Student: How does a small binder hold on to a site where greasy side chains lie among charged ones, on helices and flexible loops? The target is a gene transfer agent family protein from Symbiobacterium.

Target sequence: MQYVNIELDKPRRIRFDTNALCDAEEALGVGIGAMMNQQMGFRAIRALLWAGLRWEDRGLTLERTGRLMQQFLENGGGFDALAEKVTSALLASGLFKTQGDEGNGEAEAAT

Starting minibinder, 65 residues: SLEELLKRKEEVEEIMEEVLKMQEEYDENEEIDEVLKHMAPVLIGFLQIIYNAVERKIEEAEEEN

Folding the sequences together gives this model.
Amino acid sequence: MQYVNIELDKPRRIRFDTNALCDAEEALGVGIGAMMNQQMGFRAIRALLWAGLRWEDRGLTLERTGRLMQQFLENGGGFDALAEKVTSALLASGLFKTQGDEGNGEAEAAT
Amino acid sequence: SLEELLKRKEEVEEIMEEVLKMQEEYDENEEIDEVLKHMAPVLIGFLQIIYNAVERKIEEAEEEN
Repeated sequence: MQYVNIELDKPRRIRFDTNALCDAEEALGVGIGAMMNQQMGFRAIRALLWAGLRWEDRGLTLERTGRLMQQFLENGGGFDALAEKVTSALLASGLFKTQGDEGNGEAEAAT
Repeated sequence: SLEELLKRKEEVEEIMEEVLKMQEEYDENEEIDEVLKHMAPVLIGFLQIIYNAVERKIEEAEEEN
């Protein structure tokens, strides 16, 4: 499984696996339809960002994740940049392959 | 630069096509994990946000010249 770098309060790494996706869905308290209906905005990104950061920060809460997002935006980041980071990490997880030609490229993100 | 933004737009379009194909294949395959099926539309939504932002930046770059 691979990760994506994001600069928040410090350099952090976003990584998704199946459990992280389940965590994000539970944090929203709703299924897929509600994600689409509730504006693909702060709530959805916060849930996914939180879930993707937890592998390195098990004490991270949704509330603290929201504050980290706020700081990111205040420091000149954009909402599109948050969406890009989350999307890149989801795609890098290898969970969304279409019967993959690329299943072999999943080396751990070791330095 | 406008050239970098146009390149990024193409990259986002290619990713969107790939995810749409994935969604169609997932809809036809009962063995795909339900969580993954649920996340395909979410990915499309995020890609749309990114695409719209890139287009706005392109428009701004064109207007400044």

Tutor: It has to cover nonpolar surface without stranding charges away from water. All structures and binding outcomes here are computed predictions, not measurements. Each round makes substitutions in the best binder so far, the working design, and is judged against it.

Student: Round one changes tyrosine 26 to glutamate, leucine 43 to phenylalanine and phenylalanine 46 to glutamine. What do the originals touch?

Tutor: On the target, Tyr26 meets Phe96 and hydrogen-bonds to the Lys97 backbone, Leu43 meets Thr87, Leu90 and Phe96, and Phe46 meets Ala44, Ile45, Leu48 and Val86. The trio is predicted to destabilize the complex, leaving no reliable placement. Trading rings for polar groups may sacrifice nonpolar packing, but no single substitution can be blamed.

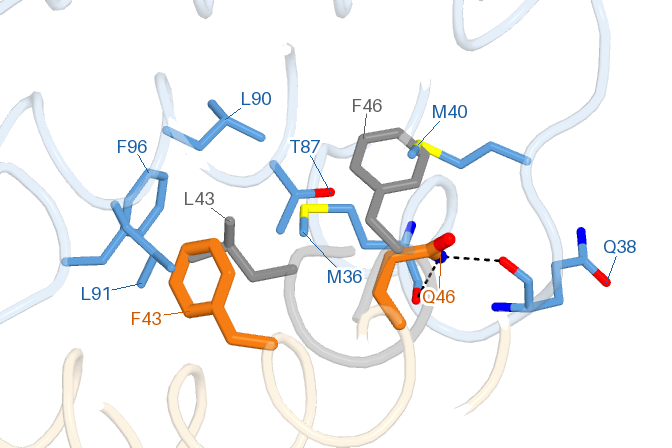
Phenylalanine 46 to glutamine and leucine 43 to phenylalanine near target Met40, Leu90 and Phe96, with old side chains gray, new ones orange and target residues blue. Dashes in these pictures mark polar contacts in a single prediction; the discussion ignores those that don't recur across predictions.

Student: What about isoleucine 49 to serine?

Tutor: Ile49, on the binder's second helix, rests against target Phe79. Serine is predicted to destabilize the complex, and the binder's position becomes uncertain. A small hydroxyl side chain probably covers that ring poorly.

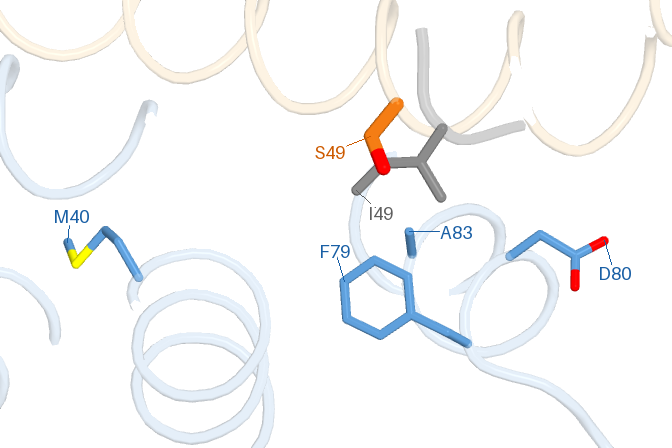
Isoleucine 49 to serine, with target Met40, Phe79 and Ala83.

Student: And valine 42 to lysine?

Tutor: Val42 only grazes target Ile32, Met36 and Leu48. The prediction is a destabilized complex with no dependable arrangement. Those neighbors are nonpolar, so lysine's charge may lose water without finding a partner.

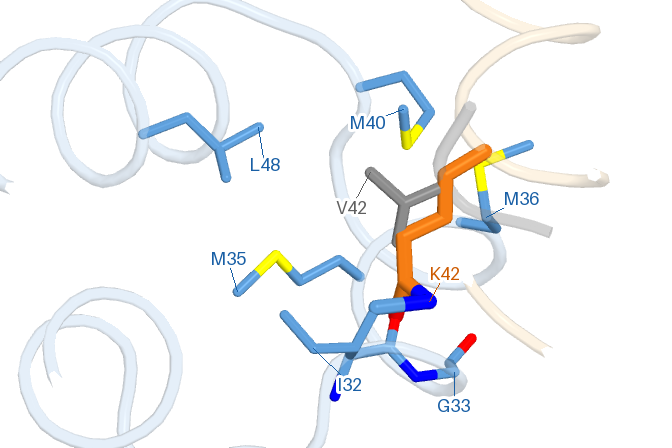
Valine 42 to lysine, with target Ile32, Met36 and Leu48.

Student: Round four combines methionine 22 to isoleucine, methionine 39 to glycine and valine 42 to isoleucine.

Tutor: Met22, on the first helix, lies against target Phe96 and Thr98. Met39 reaches target Leu21, Leu48, Leu90 and Phe96, while Val42 makes its light contacts. Together they are predicted to destabilize the complex, and no clear fit emerges. Glycine is a plausible cause, since it removes a well-connected side chain and loosens helices.

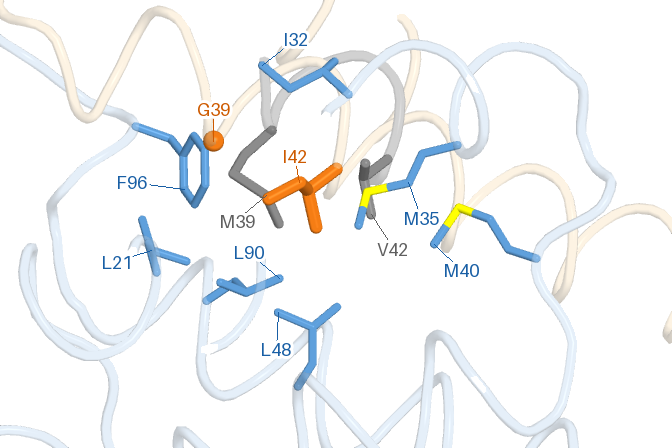
Valine 42 to isoleucine and methionine 39 to glycine, with target Leu21, Leu48, Leu90 and Phe96.

Student: How does isoleucine 50 to alanine fare?

Tutor: Ile50 sits against target Ala83 and Glu84. Shortening it is predicted to destabilize the complex, leaving the docking unresolved. Alanine suits helices, so lost contact surface is the likelier explanation.

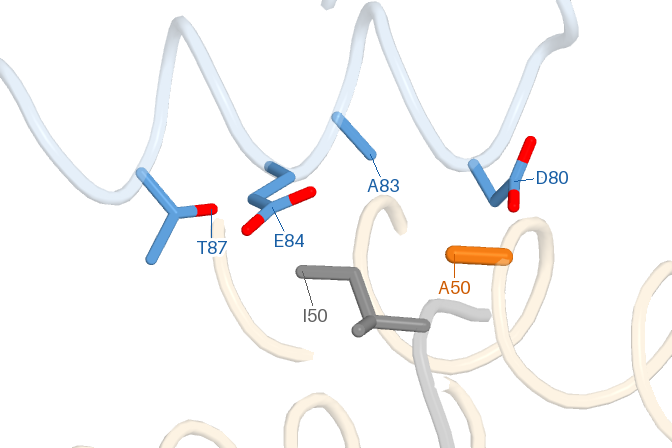
Isoleucine 50 to alanine, with target Ala83, Glu84 and Thr87.

Student: Next come arginine 8 to valine, methionine 22 to serine and phenylalanine 46 to histidine.

Tutor: Arg8 forms a salt bridge with target Glu84, Met22 covers target Phe96 and Thr98, and Phe46 occupies the pocket by target Leu48. This set is predicted to destabilize the complex greatly, with no trustworthy placement. Removing a charge pair while making nonpolar contacts more polar may compound the damage.

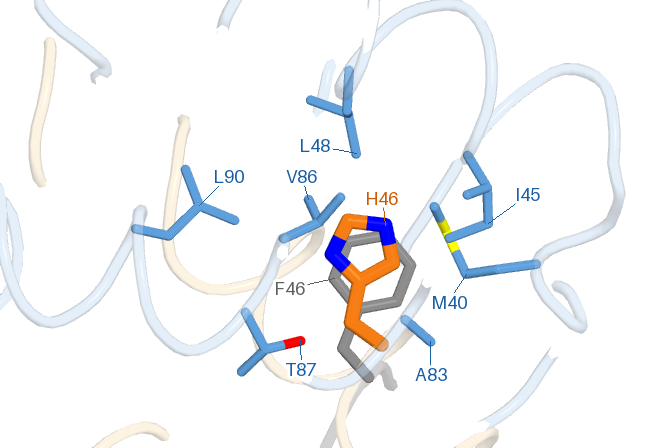
Phenylalanine 46 to histidine, with target Ile45, Leu48 and Val86.

Student: What of glutamate 25 to serine, leucine 43 to phenylalanine and phenylalanine 46 to asparagine?

Tutor: The binder's Glu25 brushes target Thr98, while Leu43 and Phe46 contact the nonpolar stretch around target Leu90 and Leu48. These substitutions are predicted to destabilize the complex, and its geometry is unsettled. As in round one, a polar amide at 46 accompanies extra bulk at 43, and either could be responsible.

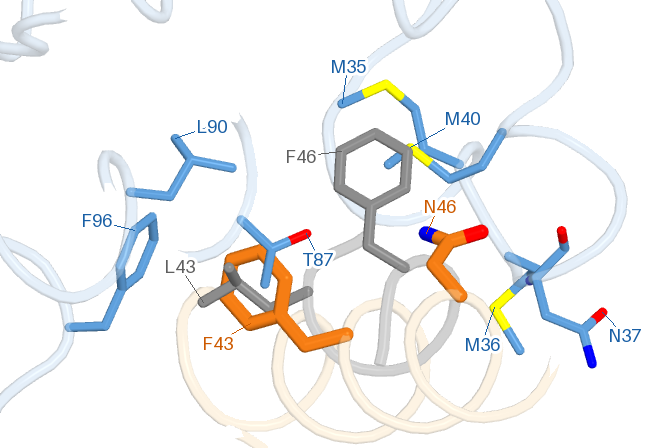
Phenylalanine 46 to asparagine and leucine 43 to phenylalanine, with target Met40, Leu90 and Phe96.

Student: Round eight has glutamate 18 to arginine, glutamate 25 to leucine and leucine 43 to valine.

Tutor: Both glutamates skim target Thr98, and Leu43 spans target Thr87, Leu90 and Phe96. The combination is predicted to destabilize the complex, giving no credible binding position. Valine may be too short, although the altered charges could also matter.

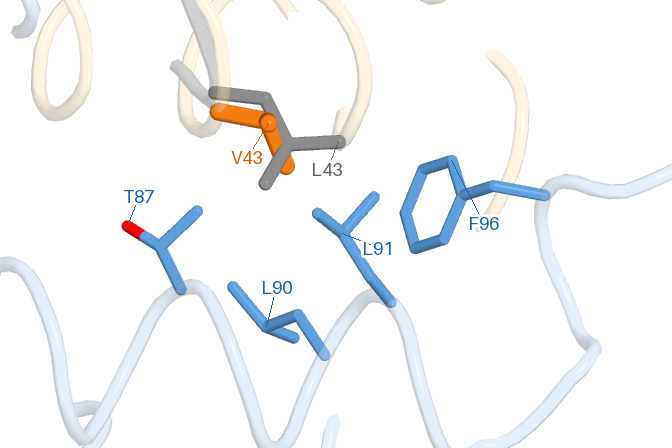
Leucine 43 to valine, with target Thr87, Leu90 and Phe96.

Student: And leucine 43 to isoleucine alone?

Tutor: Starting from those same Leu43 contacts, predicted stability is essentially unchanged, so leucine stays. Isoleucine keeps target Leu90 and Phe96 but loses Thr87. Matching size and greasiness apparently compensate for different branching.

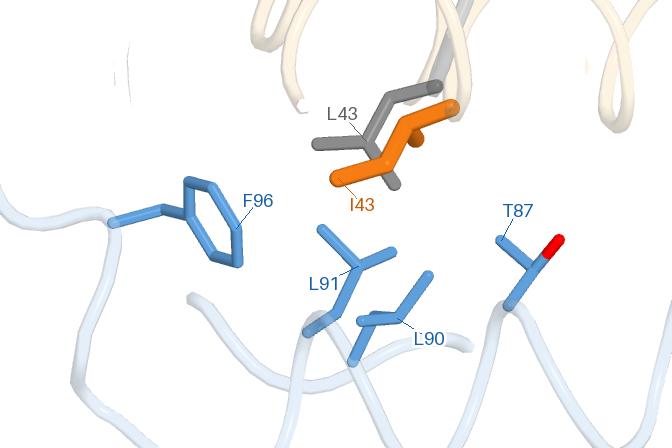
Leucine 43 to isoleucine, with target Thr87, Leu90 and Phe96.

Student: Then glutamate 18 to lysine, aspartate 33 to tyrosine and lysine 57 to arginine?

Tutor: Glu18 hardly reaches target Thr98, Asp33 lies in a binder loop without a lasting target contact, and Lys57 pairs with target Asp80. The set is predicted to destabilize the complex, with the binder's placement in doubt. The contacts don't explain why, since arginine could in principle keep the salt bridge.

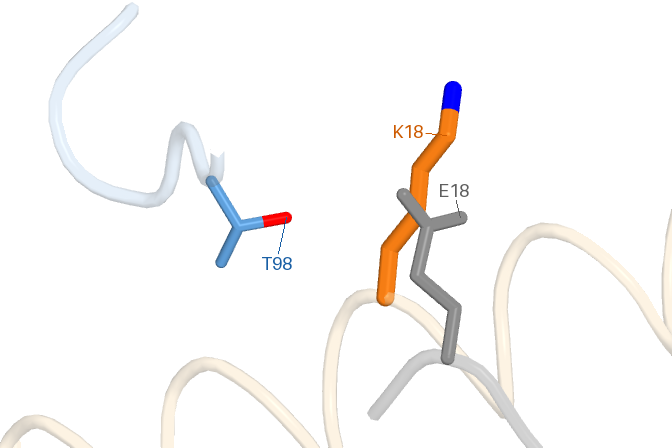
Glutamate 18 to lysine, with target Thr98.

Student: What happens with histidine 38 to arginine?

Tutor: His38 hydrogen-bonds to the target's Glu25. The complex is predicted to be about equally stable, and histidine remains. Arginine lies against that glutamate and forms a salt bridge, perhaps merely replacing one adequate polar interaction with another.

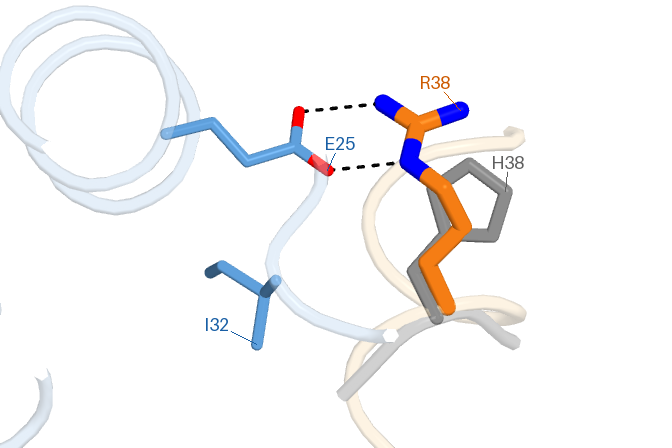
Histidine 38 to arginine, with target Glu25 and Ile32.

Student: Round twelve is phenylalanine 46 to proline.

Tutor: The ring contacts target Ala44, Ile45, Leu48 and Val86. Proline is predicted to destabilize the complex, and no convincing arrangement appears. Lacking a backbone amide hydrogen, it probably distorts the second helix. The starting sequence is still the working design.

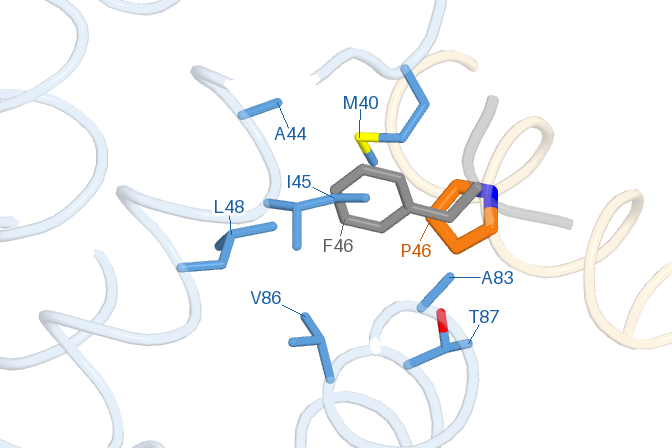
Phenylalanine 46 to proline, with target Ile45, Leu48 and Val86.

Student: And phenylalanine 46 to leucine?

Tutor: It replaces the same ring in the same pocket. Leucine is predicted to stabilize the complex greatly and enters the working design. It touches target Met40, Leu48, Ala83, Val86 and Thr87. Binder Met39 gains target Glu25 and Leu28, and binder Val42 gains Leu28, though Met39 loses Leu48 and binder Leu43 loses Thr87. A smaller, flexible, still nonpolar side chain seems to let the helix settle better.

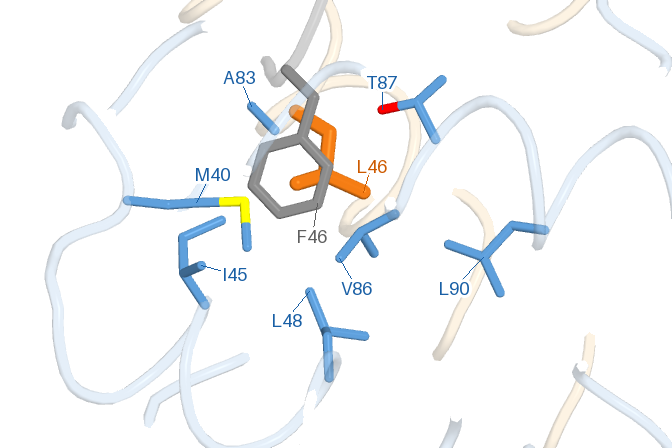
Phenylalanine 46 to leucine, with target Met40, Leu48, Ala83, Val86 and Thr87.

Student: Now arginine 8 to methionine, leucine 36 to isoleucine and leucine 46 to phenylalanine?

Tutor: Arg8 pairs with target Glu84, Leu36 lies on target Leu95 and Phe96, and Leu46 has the contacts just described. A large destabilization of the complex is predicted. The binder shifts, Met8 only grazes target Asn104, and Ile36 keeps its neighbors. Phe46 returns to target Ala44 and Ile45, while binder Val42 loses target Leu28 and Leu48. Undoing the previous gain probably explains much of this, though the other substitutions may contribute.

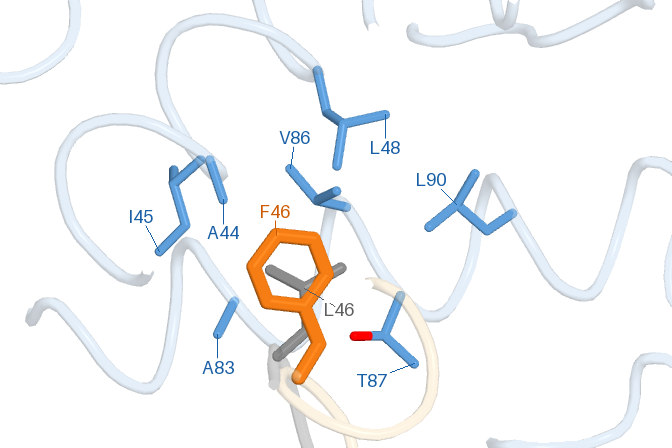
Leucine 46 to phenylalanine, with target Ala44, Ile45, Leu48 and Leu90.

Student: What about valine 35 to leucine?

Tutor: Val35 touches target Leu21. Enlarging it is predicted to destabilize the complex. Leucine reaches target Cys22 and Glu25 too, but binder Met39 loses target Glu25 and Leu28, and binder Met22 loses target Thr98. The extra bulk may disturb packing elsewhere.

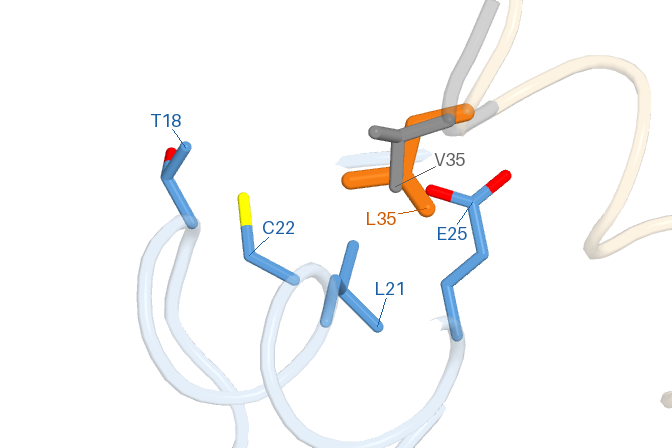
Valine 35 to leucine, with target Leu21, Cys22 and Glu25.

Student: Round sixteen changes glutamate 18 to tyrosine.

Tutor: Glu18 has no persistent target contact in this working design. Predicted stability stays about level, so the substitution is not kept. The ring rests on target Thr98, a peripheral contact that seemingly adds little.

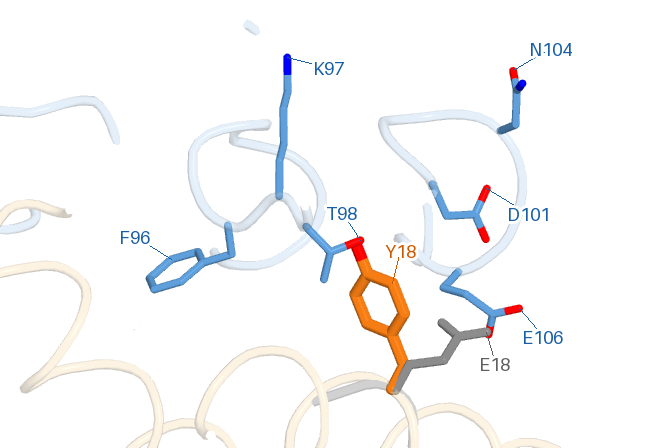
Glutamate 18 to tyrosine, with target Thr98 and Asp101.

Student: How about tyrosine 26 to glutamine, leucine 43 to isoleucine and glycine 45 to serine?

Tutor: Tyr26 now lightly touches target Leu95, Phe96 and Lys97. Leu43 contacts target Leu90, Leu91 and Phe96, and Gly45 skims target Met40. The group is predicted to destabilize the complex sharply. Gln26 has no lasting contact, Ile43 loses Leu91, and Ser45 presses on Met40 and hydrogen-bonds to the target's Met35 backbone. Since Ile43 is tolerated in round nine, the missing ring or crowding at 45 seems more suspect.

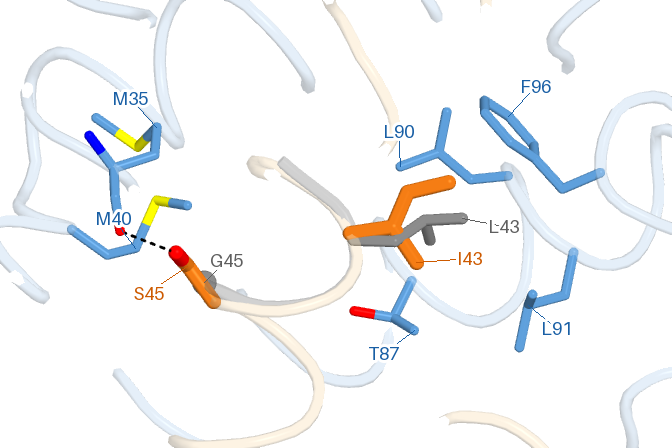
Leucine 43 to isoleucine and glycine 45 to serine, with target Met35, Met40, Leu90 and Phe96.

Student: Next are glutamate 18 to tyrosine, lysine 21 to arginine and methionine 22 to isoleucine.

Tutor: Neither Glu18 nor Lys21 holds a target contact, while Met22 covers target Phe96 and Thr98. Together they are predicted to stabilize the complex, and all join the working design. Tyr18 lies against and hydrogen-bonds to target Asp101, Arg21 grazes target Thr98, and Ile22 adds target Lys97. They may hold this target loop more snugly. Tyr18 alone makes little difference, so the gain seems to need at least one companion.

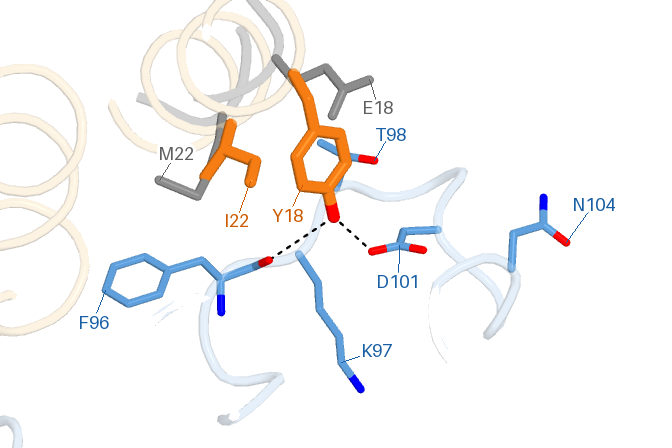
Glutamate 18 to tyrosine and methionine 22 to isoleucine, with target Phe96, Lys97, Thr98 and Asp101.

Student: And glutamate 34 to aspartate?

Tutor: Glu34 has no regular target partner. No appreciable change in stability is predicted, and glutamate stays. Aspartate just brushes target Glu25, while binder Tyr18 and Glu25 pick up contacts with target Thr98. Keeping the charge at a largely exposed position probably changes little.

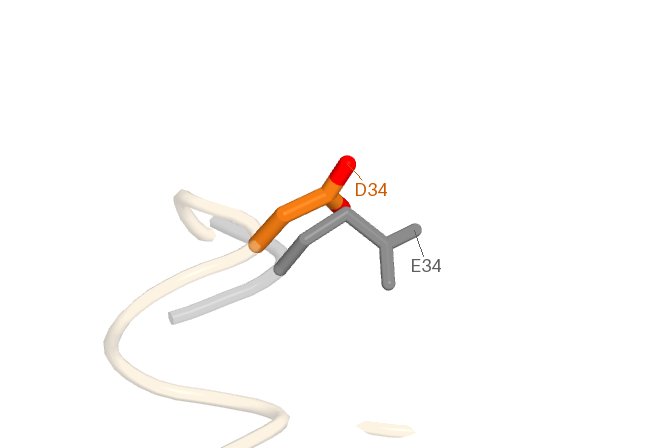
Glutamate 34 to aspartate, with no target residue close enough to be drawn.

Student: Which design comes out best overall?

Tutor: The working design from round eighteen, carrying glutamate 18 to tyrosine, lysine 21 to arginine, methionine 22 to isoleucine and phenylalanine 46 to leucine. It is predicted to form a far more stable complex than the starting binder, with a confidently modelled interface.

Final sequence: SLEELLKRKEEVEEIMEYVLRIQEEYDENEEIDEVLKHMAPVLIGLLQIIYNAVERKIEEAEEEN

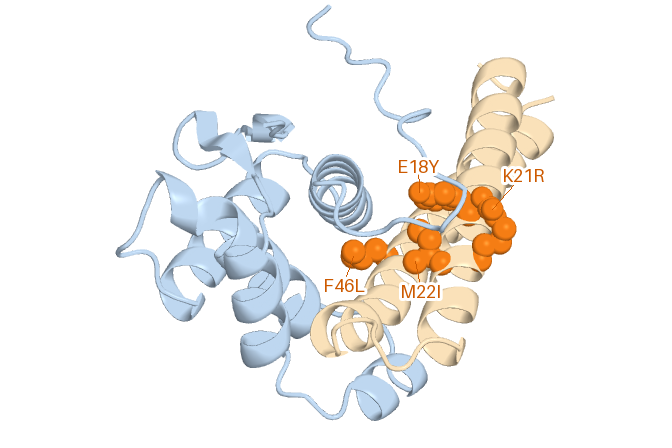
The whole final complex, with the target pale blue, the binder pale orange and side chains that differ from the start as orange spheres.

Student: So what does this target want from a binder?

Tutor: The predictions favor a nonpolar face on the binder's second helix, with carefully sized side chains. The clearest preference is leucine over phenylalanine at 46, against target Met40, Leu48 and Ala83. Leucine or isoleucine suits 43, by target Leu90 and Phe96, and isoleucines at 49 and 50 cover target Phe79 and Ala83. Val35, Met39 and Val42 extend that face toward target Leu21 and Leu28.

The target loop from Leu95 to Asp101 is met by binder Tyr18, Ile22, Tyr26 and Leu36, combining nonpolar packing with hydrogen bonds, though their separate contributions remain uncertain. At the edges, histidine or arginine at 38 partners target Glu25, and binder Lys57 pairs with target Asp80.

The predictions argue against lysine at 42, proline at 46, serine at 49, alanine at 50 and leucine at 35. Polar residues at 46 also fare poorly, though always alongside other substitutions. An added contact is not enough by itself, and the favored side chains seem to be those that let their neighbors fit too.